The binder covers a patch of the biotin carboxyl carrier protein of bacterial acetyl-CoA carboxylase where short strands meet a proline-rich loop and a hairpin turn. The surface mixes exposed hydrophobic side chains with acidic residues and a lysine. Structures and outcomes here are all computed, so every change in binding is a prediction rather than a measurement.

Target sequence: MVVPEDEAAQNASLIKSPMVGTFYRSPTPDAPPFIQVGSIVQPDTIVCILEAMKVMNEIKAGLHGKVTEILAENASPVEFGQPLFRLGPV

Starting nanobody: QVQLVESGGGLVQAGGSLRLACIASGRTSNILVMAWFRQAPGKEREFVAAILWGSGGTYYGESVKGRFTISRDNAKNTVYLQMNRLKPEDTAVYFCAAVVRPGDSPLIGGIPTFWGQGTQVTVSS

Modelled complex:
Amino acid sequence: MVVPEDEAAQNASLIKSPMVGTFYRSPTPDAPPFIQVGSIVQPDTIVCILEAMKVMNEIKAGLHGKVTEILAENASPVEFGQPLFRLGPV
Amino acid sequence: QVQLVESGGGLVQAGGSLRLACIASGRTSNILVMAWFRQAPGKEREFVAAILWGSGGTYYGESVKGRFTISRDNAKNTVYLQMNRLKPEDTAVYFCAAVVRPGDSPLIGGIPTFWGQGTQVTVSS
């Protein structure tokens, strides 16, 4: 399997899921998303919700950066360690 | 399955305050989020505030941050919207919404949202 040098850097710039759950980009279906491509995040910025067993878990970015890509689909299951967002330089 | 009843709307002068309440009844054990939206005549419905039922985390629309506070009373299945420093631009029908998970079934195509009938808030200058 190919592991390019950029993959290690991209992994360092990823916000990954800390748990198994259903990925939501907003607190309600009709609300704006927490963040979008172009958003600047701080480590404490809430970026999404992961729902498991009727508990809505707020997920923090954990990093500083600018969102360049959303890697998970809204309302879809995600696994532990699954990339959710890619960050780039501010 | 969930019925929502808003109250507390009315007429108030600019700079004043109002407190809206929304009481949920029915199958309330599946509520995940309670929220407020508003709609002024001729405009699209605008997100105002949301509170996560479990954690109590709160979220606000940009136009109301710092002036409005959403809260809940766990014992009464009630969510409140404290609106301070009201402006004429806050004039709208305010709707309560509940995001629920339907029973034990997997979610399909998104989470169902239930809406109240709305309460009028009018802010005069």

Numbering runs sequentially along each chain rather than following an antibody scheme. Mutations are always in the binder, and each mutant is built on and compared with the best design so far.

## Mutant 1: V33L/R101N

Binder V33 in CDR1 rests against target P27 and T28, while R101 in CDR3 forms a salt bridge with target E51 and lies along K54. The pair of mutations is predicted to be strongly deleterious. No reliable binding pose emerges. Crowding by leucine or loss of the charge could be responsible, but this mutant cannot separate them.

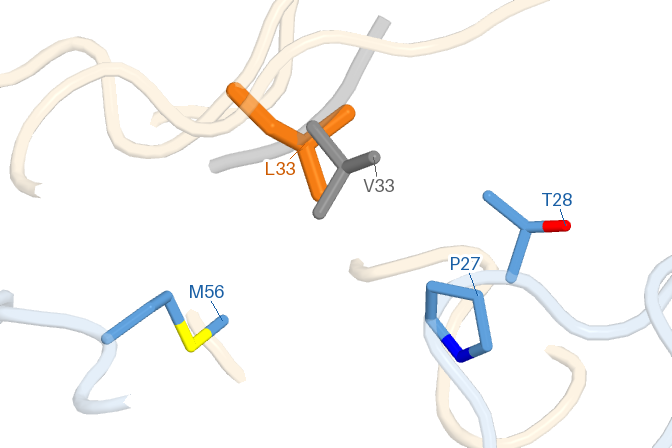
V33L beside target P27, T28 and M56, with the old side chain gray, the new one orange and target residues blue. Only one of the repeated predictions is pictured each time, with dashes for its possible hydrogen bonds; the text goes by what most predictions agree on, which may be fewer bonds.

## Mutant 2: A35L

Binder A35 in CDR1 only grazes target T28. With leucine here the design ranks far worse, and the complex cannot be modelled with confidence. There is probably too little room for the larger side chain.

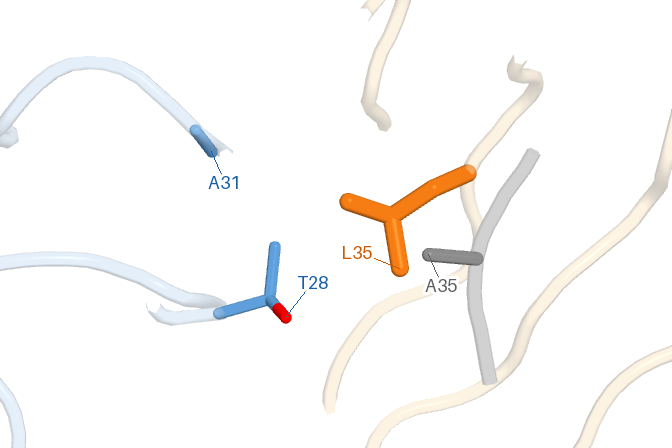
A35L with target T28 and A31.

## Mutant 3: V33I

This adds one methylene to the binder valine that meets target P27 and T28. The predicted effect is strongly deleterious, again without a dependable pose. Since isoleucine keeps valine's branching and hydrophobicity, size is the likely problem, which may also apply to the earlier leucine.

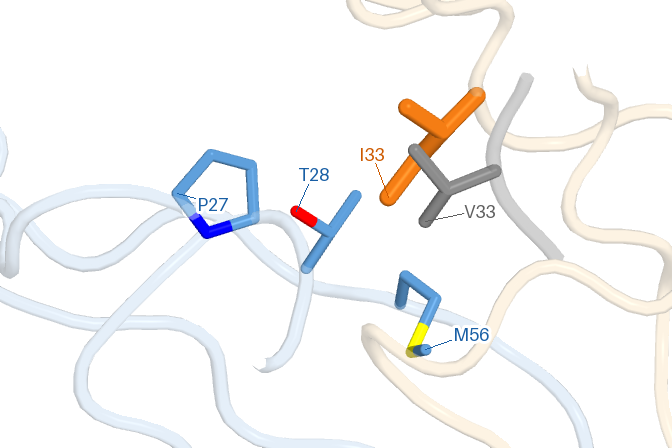
V33I with target P27, T28 and M56.

## Mutant 4: L52S

Binder L52 in CDR2 sits against target I49 and E58. The serine version ranks far worse and has no trustworthy pose. A small polar side chain presumably leaves the hydrophobic surface around I49 uncovered.

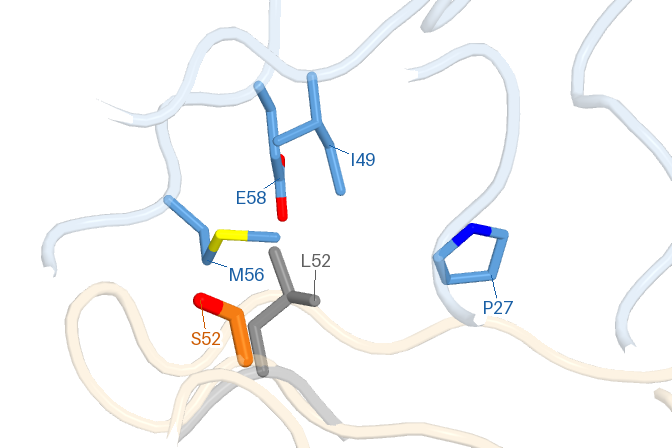
L52S with target P27, I49, M56 and E58.

## Mutant 5: I111L

Binder I111 in CDR3 leans on target Y24. Leucine is predicted to be strongly beneficial, making this the best design so far. It still touches Y24, while binder V33 loses contact with target P27 and T28. The contacts do not explain the gain, though moving the branch away from the backbone may improve the fit against the ring.

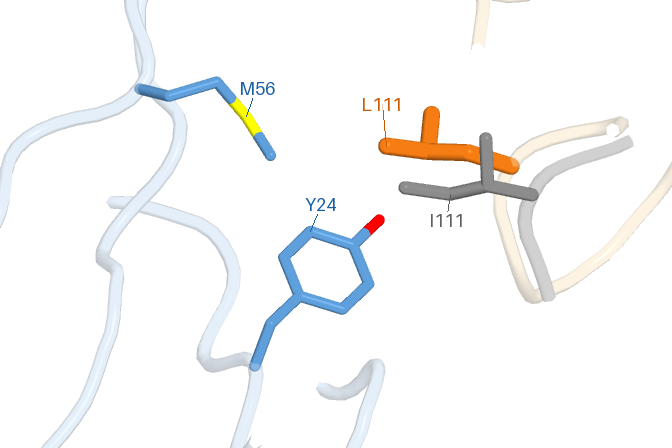
I111L with target Y24 and M56.

## Mutant 6: I108F

In the I111L design, binder I108 in CDR3 has no consistent partner on the target. The swap is predicted to be neutral and is not kept. Phenylalanine just brushes target A75 and S76, apparently too lightly to matter.

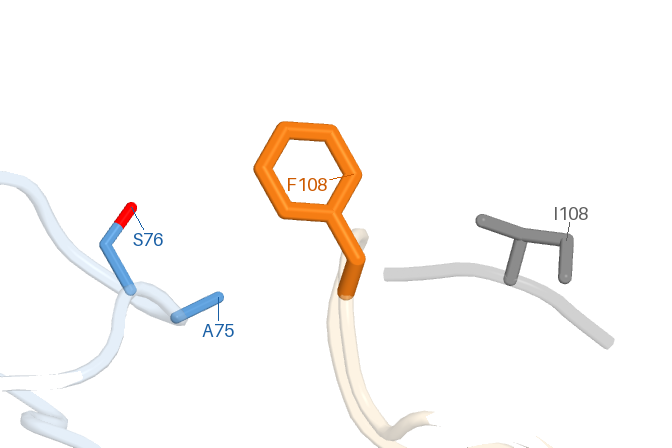
I108F with target A75 and S76, the old binder overlaid on the new pose.

## Mutant 7: R101E

Binder R101 now lies against target K54, putting like charges close together. Reversing the charge leaves the ranking about the same, so arginine stays. Glutamate does form a salt bridge with K54, but an exposed ion pair may gain little over contact with water.

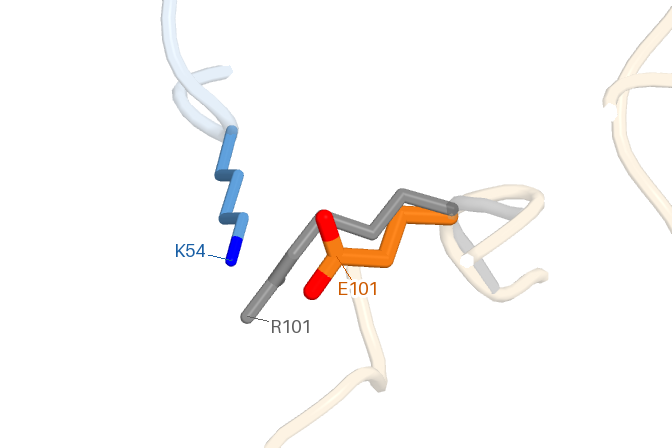
R101E with target K54.

## Mutant 8: L32Y/R101F

Binder L32 in CDR1 contacts target K54 and M56, and R101 also lies beside K54. This double mutant ranks far worse. Y32 keeps M56 but loses K54, while F101 lies against target E51 and K54 without a charge to pair with either. Bulky rings may suit this charged patch poorly, though neither mutation can be blamed individually.

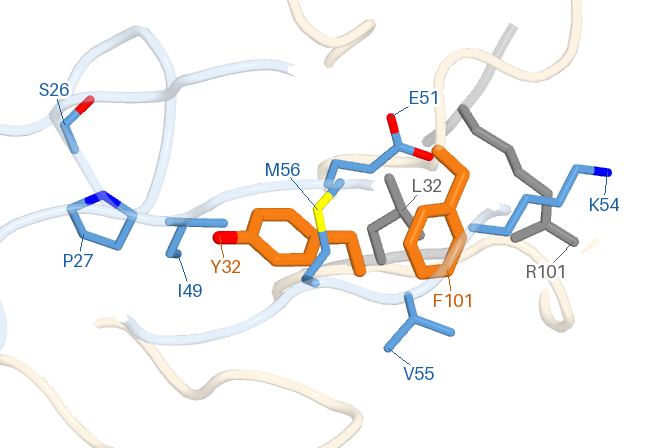
L32Y/R101F with target residues including E51, K54 and M56.

## Mutant 9: T58S/P102I

Neither binder T58 in CDR2 nor P102 in CDR3 makes lasting contact with the target. Together the mutations are predicted to be beneficial, and both join I111L in the best design so far. The new residues also stay off the target, but binder L107 gains contact with target P77. Replacing proline might let CDR3 settle differently, although the serine could equally contribute.

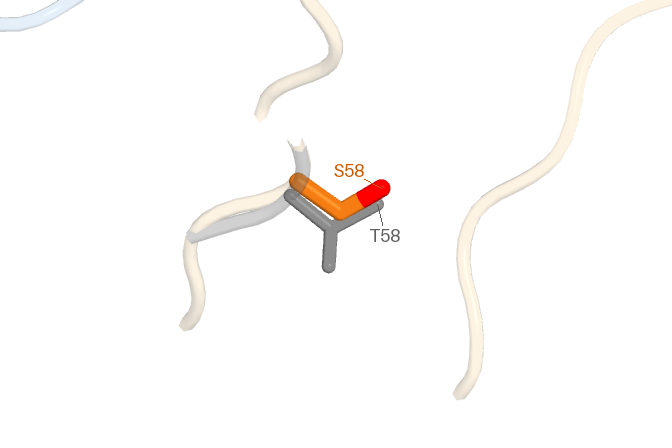
T58S, with no target residue close enough to draw.

## Mutant 10: T113N

Binder T113 in CDR3 lightly touches target P29 and D30. Asparagine here is predicted to be strongly deleterious. It has no stable target contact, and binder V99 and L107 lose target P29 and P77, respectively. These wider losses suggest that threonine helps hold CDR3 in shape.

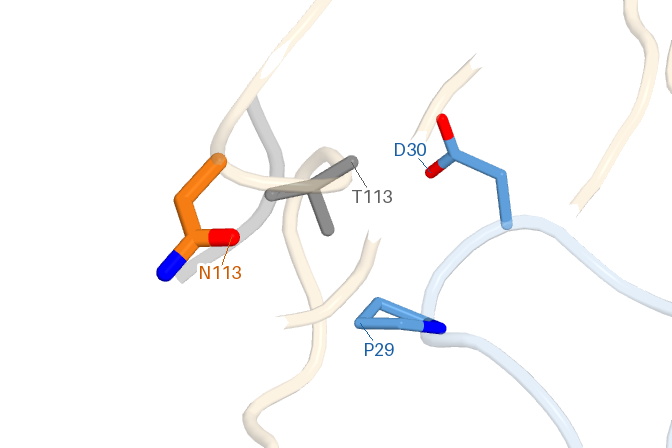
T113N with target P29 and D30.

## Mutant 11: S29E/I108F

Binder S29 in CDR1 skims target K54, and I108 has no regular partner. The combination ranks about level and is not carried forward. Neither new side chain holds on to the target, so the glutamate finds no lasting salt bridge with K54.

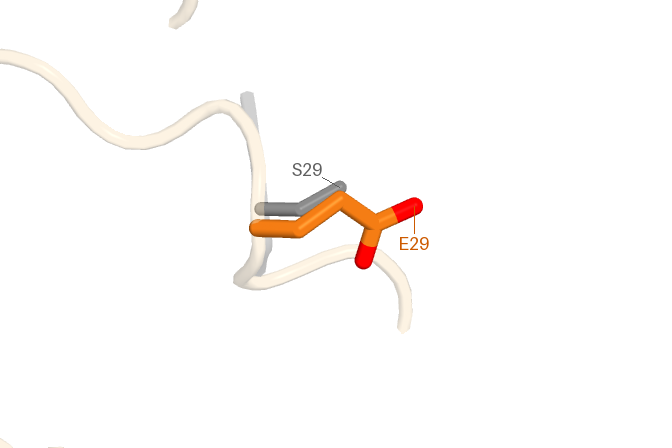
S29E, with no target residue near enough to show.

## Mutant 12: I108F

Here phenylalanine alone replaces the unengaged binder I108, now alongside T58S/P102I. The prediction is neutral, and isoleucine stays. Binder P106 picks up target T22, but the ring itself has no persistent contact, which probably explains its small influence.

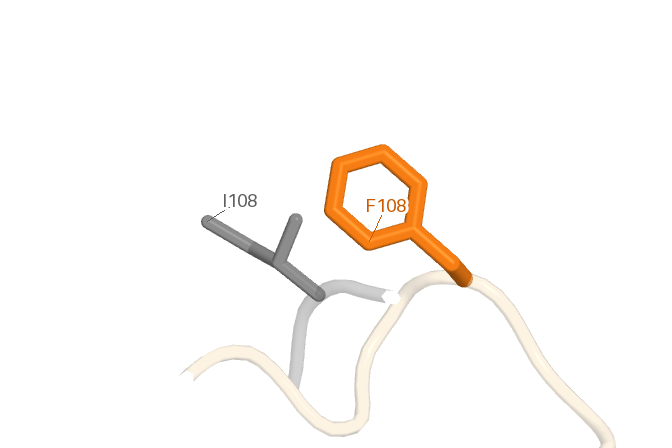
I108F with the old binder overlaid on the new pose and no target residue in range.

## Mutant 13: S29E

This isolates the mutation at binder S29, which glances off target K54. It too is predicted to be neutral and is left behind. Glutamate does not engage the target, and binder L107 loses target P77 at no evident cost. Neither half of S29E/I108F therefore seems to have masked the other.

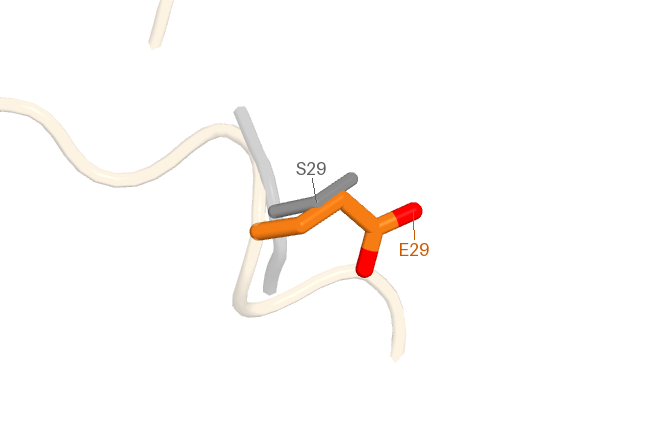
S29E on its own, with no target residue close enough to draw.

## Mutant 14: R101K

In the best design so far, binder R101 lies against target E51 and K54 and forms a salt bridge with E51. Lysine ranks about the same, so arginine remains. The contacts and salt bridge are preserved, as expected for another long, positive side chain.

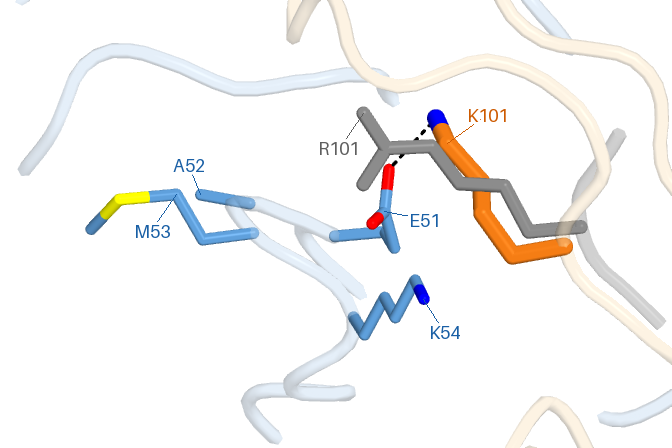
R101K with target E51, A52, M53 and K54.

## Mutant 15: L52F/Y59D

In CDR2, binder L52 meets target I49 and E58, while Y59 covers target P27, F34 and E58 and hydrogen-bonds to E58. The result ranks far worse. F52 additionally reaches target P27 and M56, but D59 retains only F34. Elsewhere, binder A50 loses P27, while V33, F47 and W115 gain contacts. Trading tyrosine's ring and hydrogen bond for a negative charge near E58 is a plausible cause, though F52 may share the blame.

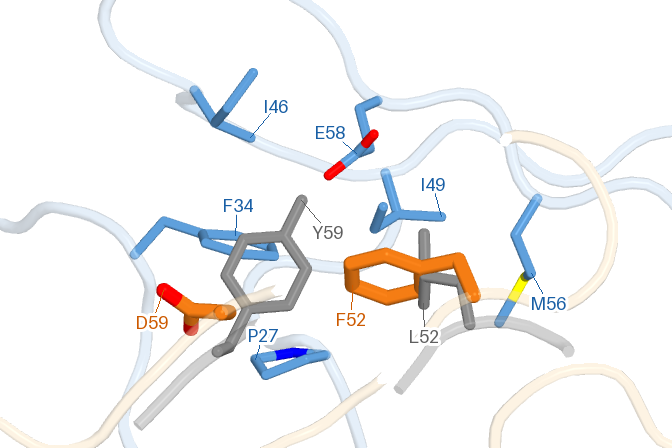
L52F/Y59D with target P27, F34, I46, I49, M56 and E58.

## Mutant 16: P112D

Binder P112 in CDR3 has no sustained contact with the target. Aspartate is predicted to be beneficial and is added to the best design so far. It also stays off the target, but binder L111 gains target P29 and binder V33 gains target M56. The effect looks indirect, perhaps because a less constrained backbone lets the neighboring leucine settle in.

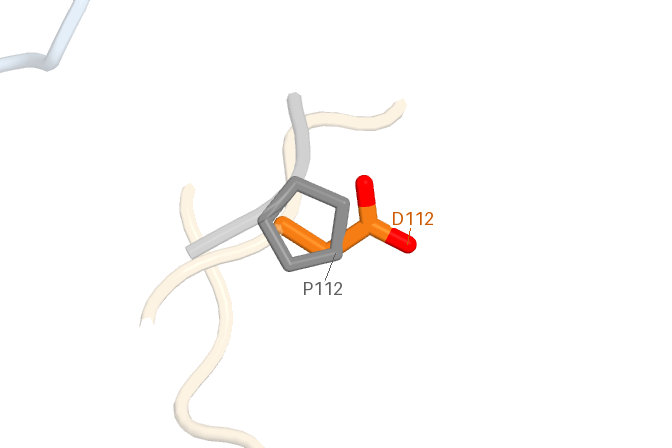
P112D, with no target residue near enough to show.

## Mutant 17: L32F/G109E

Binder L32 nestles against target E51, K54 and M56, and G109 in CDR3 makes a backbone hydrogen bond to target T22. A strongly deleterious effect is predicted for the pair. F32 keeps leucine's partners, but E109 loses the T22 bond. Also gone are binder N30's hydrogen bond to target K54 and the contacts gained with P112D. The loop may need glycine's flexibility, or the ring may displace CDR1.

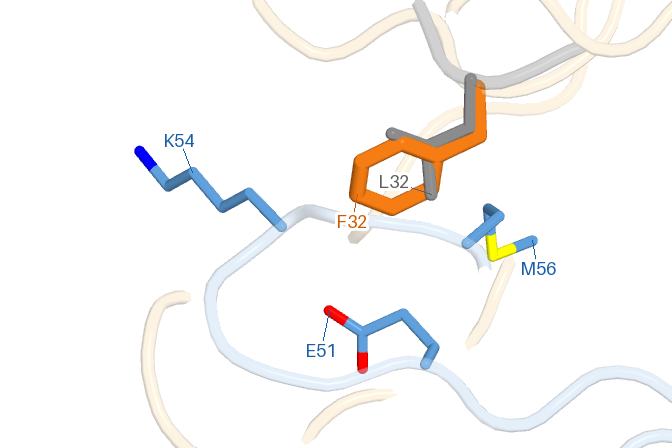
L32F with target E51, K54 and M56.

## What this target wants

The overall best design carries T58S/P102I/I111L/P112D and ranks far better than the start, with a confidently modelled interface.

Final nanobody: QVQLVESGGGLVQAGGSLRLACIASGRTSNILVMAWFRQAPGKEREFVAAILWGSGGSYYGESVKGRFTISRDNAKNTVYLQMNRLKPEDTAVYFCAAVVRIGDSPLIGGLDTFWGQGTQVTVSS

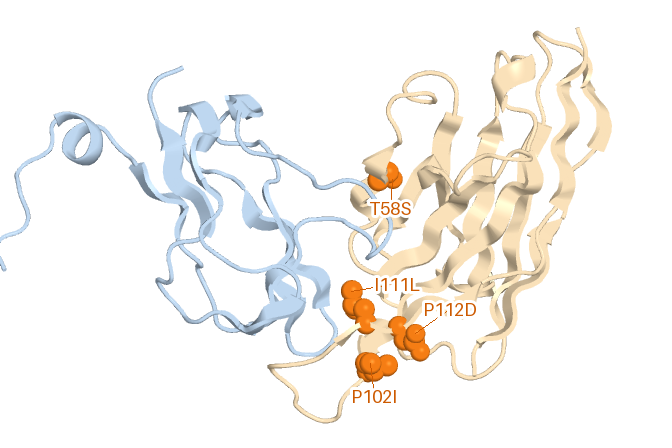
The final complex, with the target pale blue, the binder pale orange and side chains that differ from the start as orange spheres.

The predictions favor closely fitted hydrophobic side chains. Binder position 111 prefers leucine to isoleucine against target Y24, and finally reaches target P29 too. Binder L52 covers target I49, M56 and E58, while L32 and V33 also meet M56. Binder Y59 supplies a ring for target P27 and F34 and, with S55, hydrogen bonding to E58. Keep binder V33 and A35 small, and avoid serine at 52. Aromatics at 32 and aspartate at 59 look unfavorable, but appear only in double mutants.

Other modelled contacts are untested by mutation. Binder framework residues F37, R45 and W115 surround target D30, with R45 forming a salt bridge, and binder F47 covers target A31 and P32. In CDR3, P106 makes a backbone hydrogen bond with target M53, L107 touches target V20 and M53, and I108 ends up against target P77.

Binder position 101, near target E51 and K54, tolerates a long side chain of either charge, and the mutations tried at 29 and 108 make little difference. CDR3 shape appears to matter more. The predictions favor keeping binder T113 and, less certainly, G109 with its bond to target T22. They also favor aspartate over proline at 112 and the T58S/P102I pair, even though none of those new residues consistently touches the target.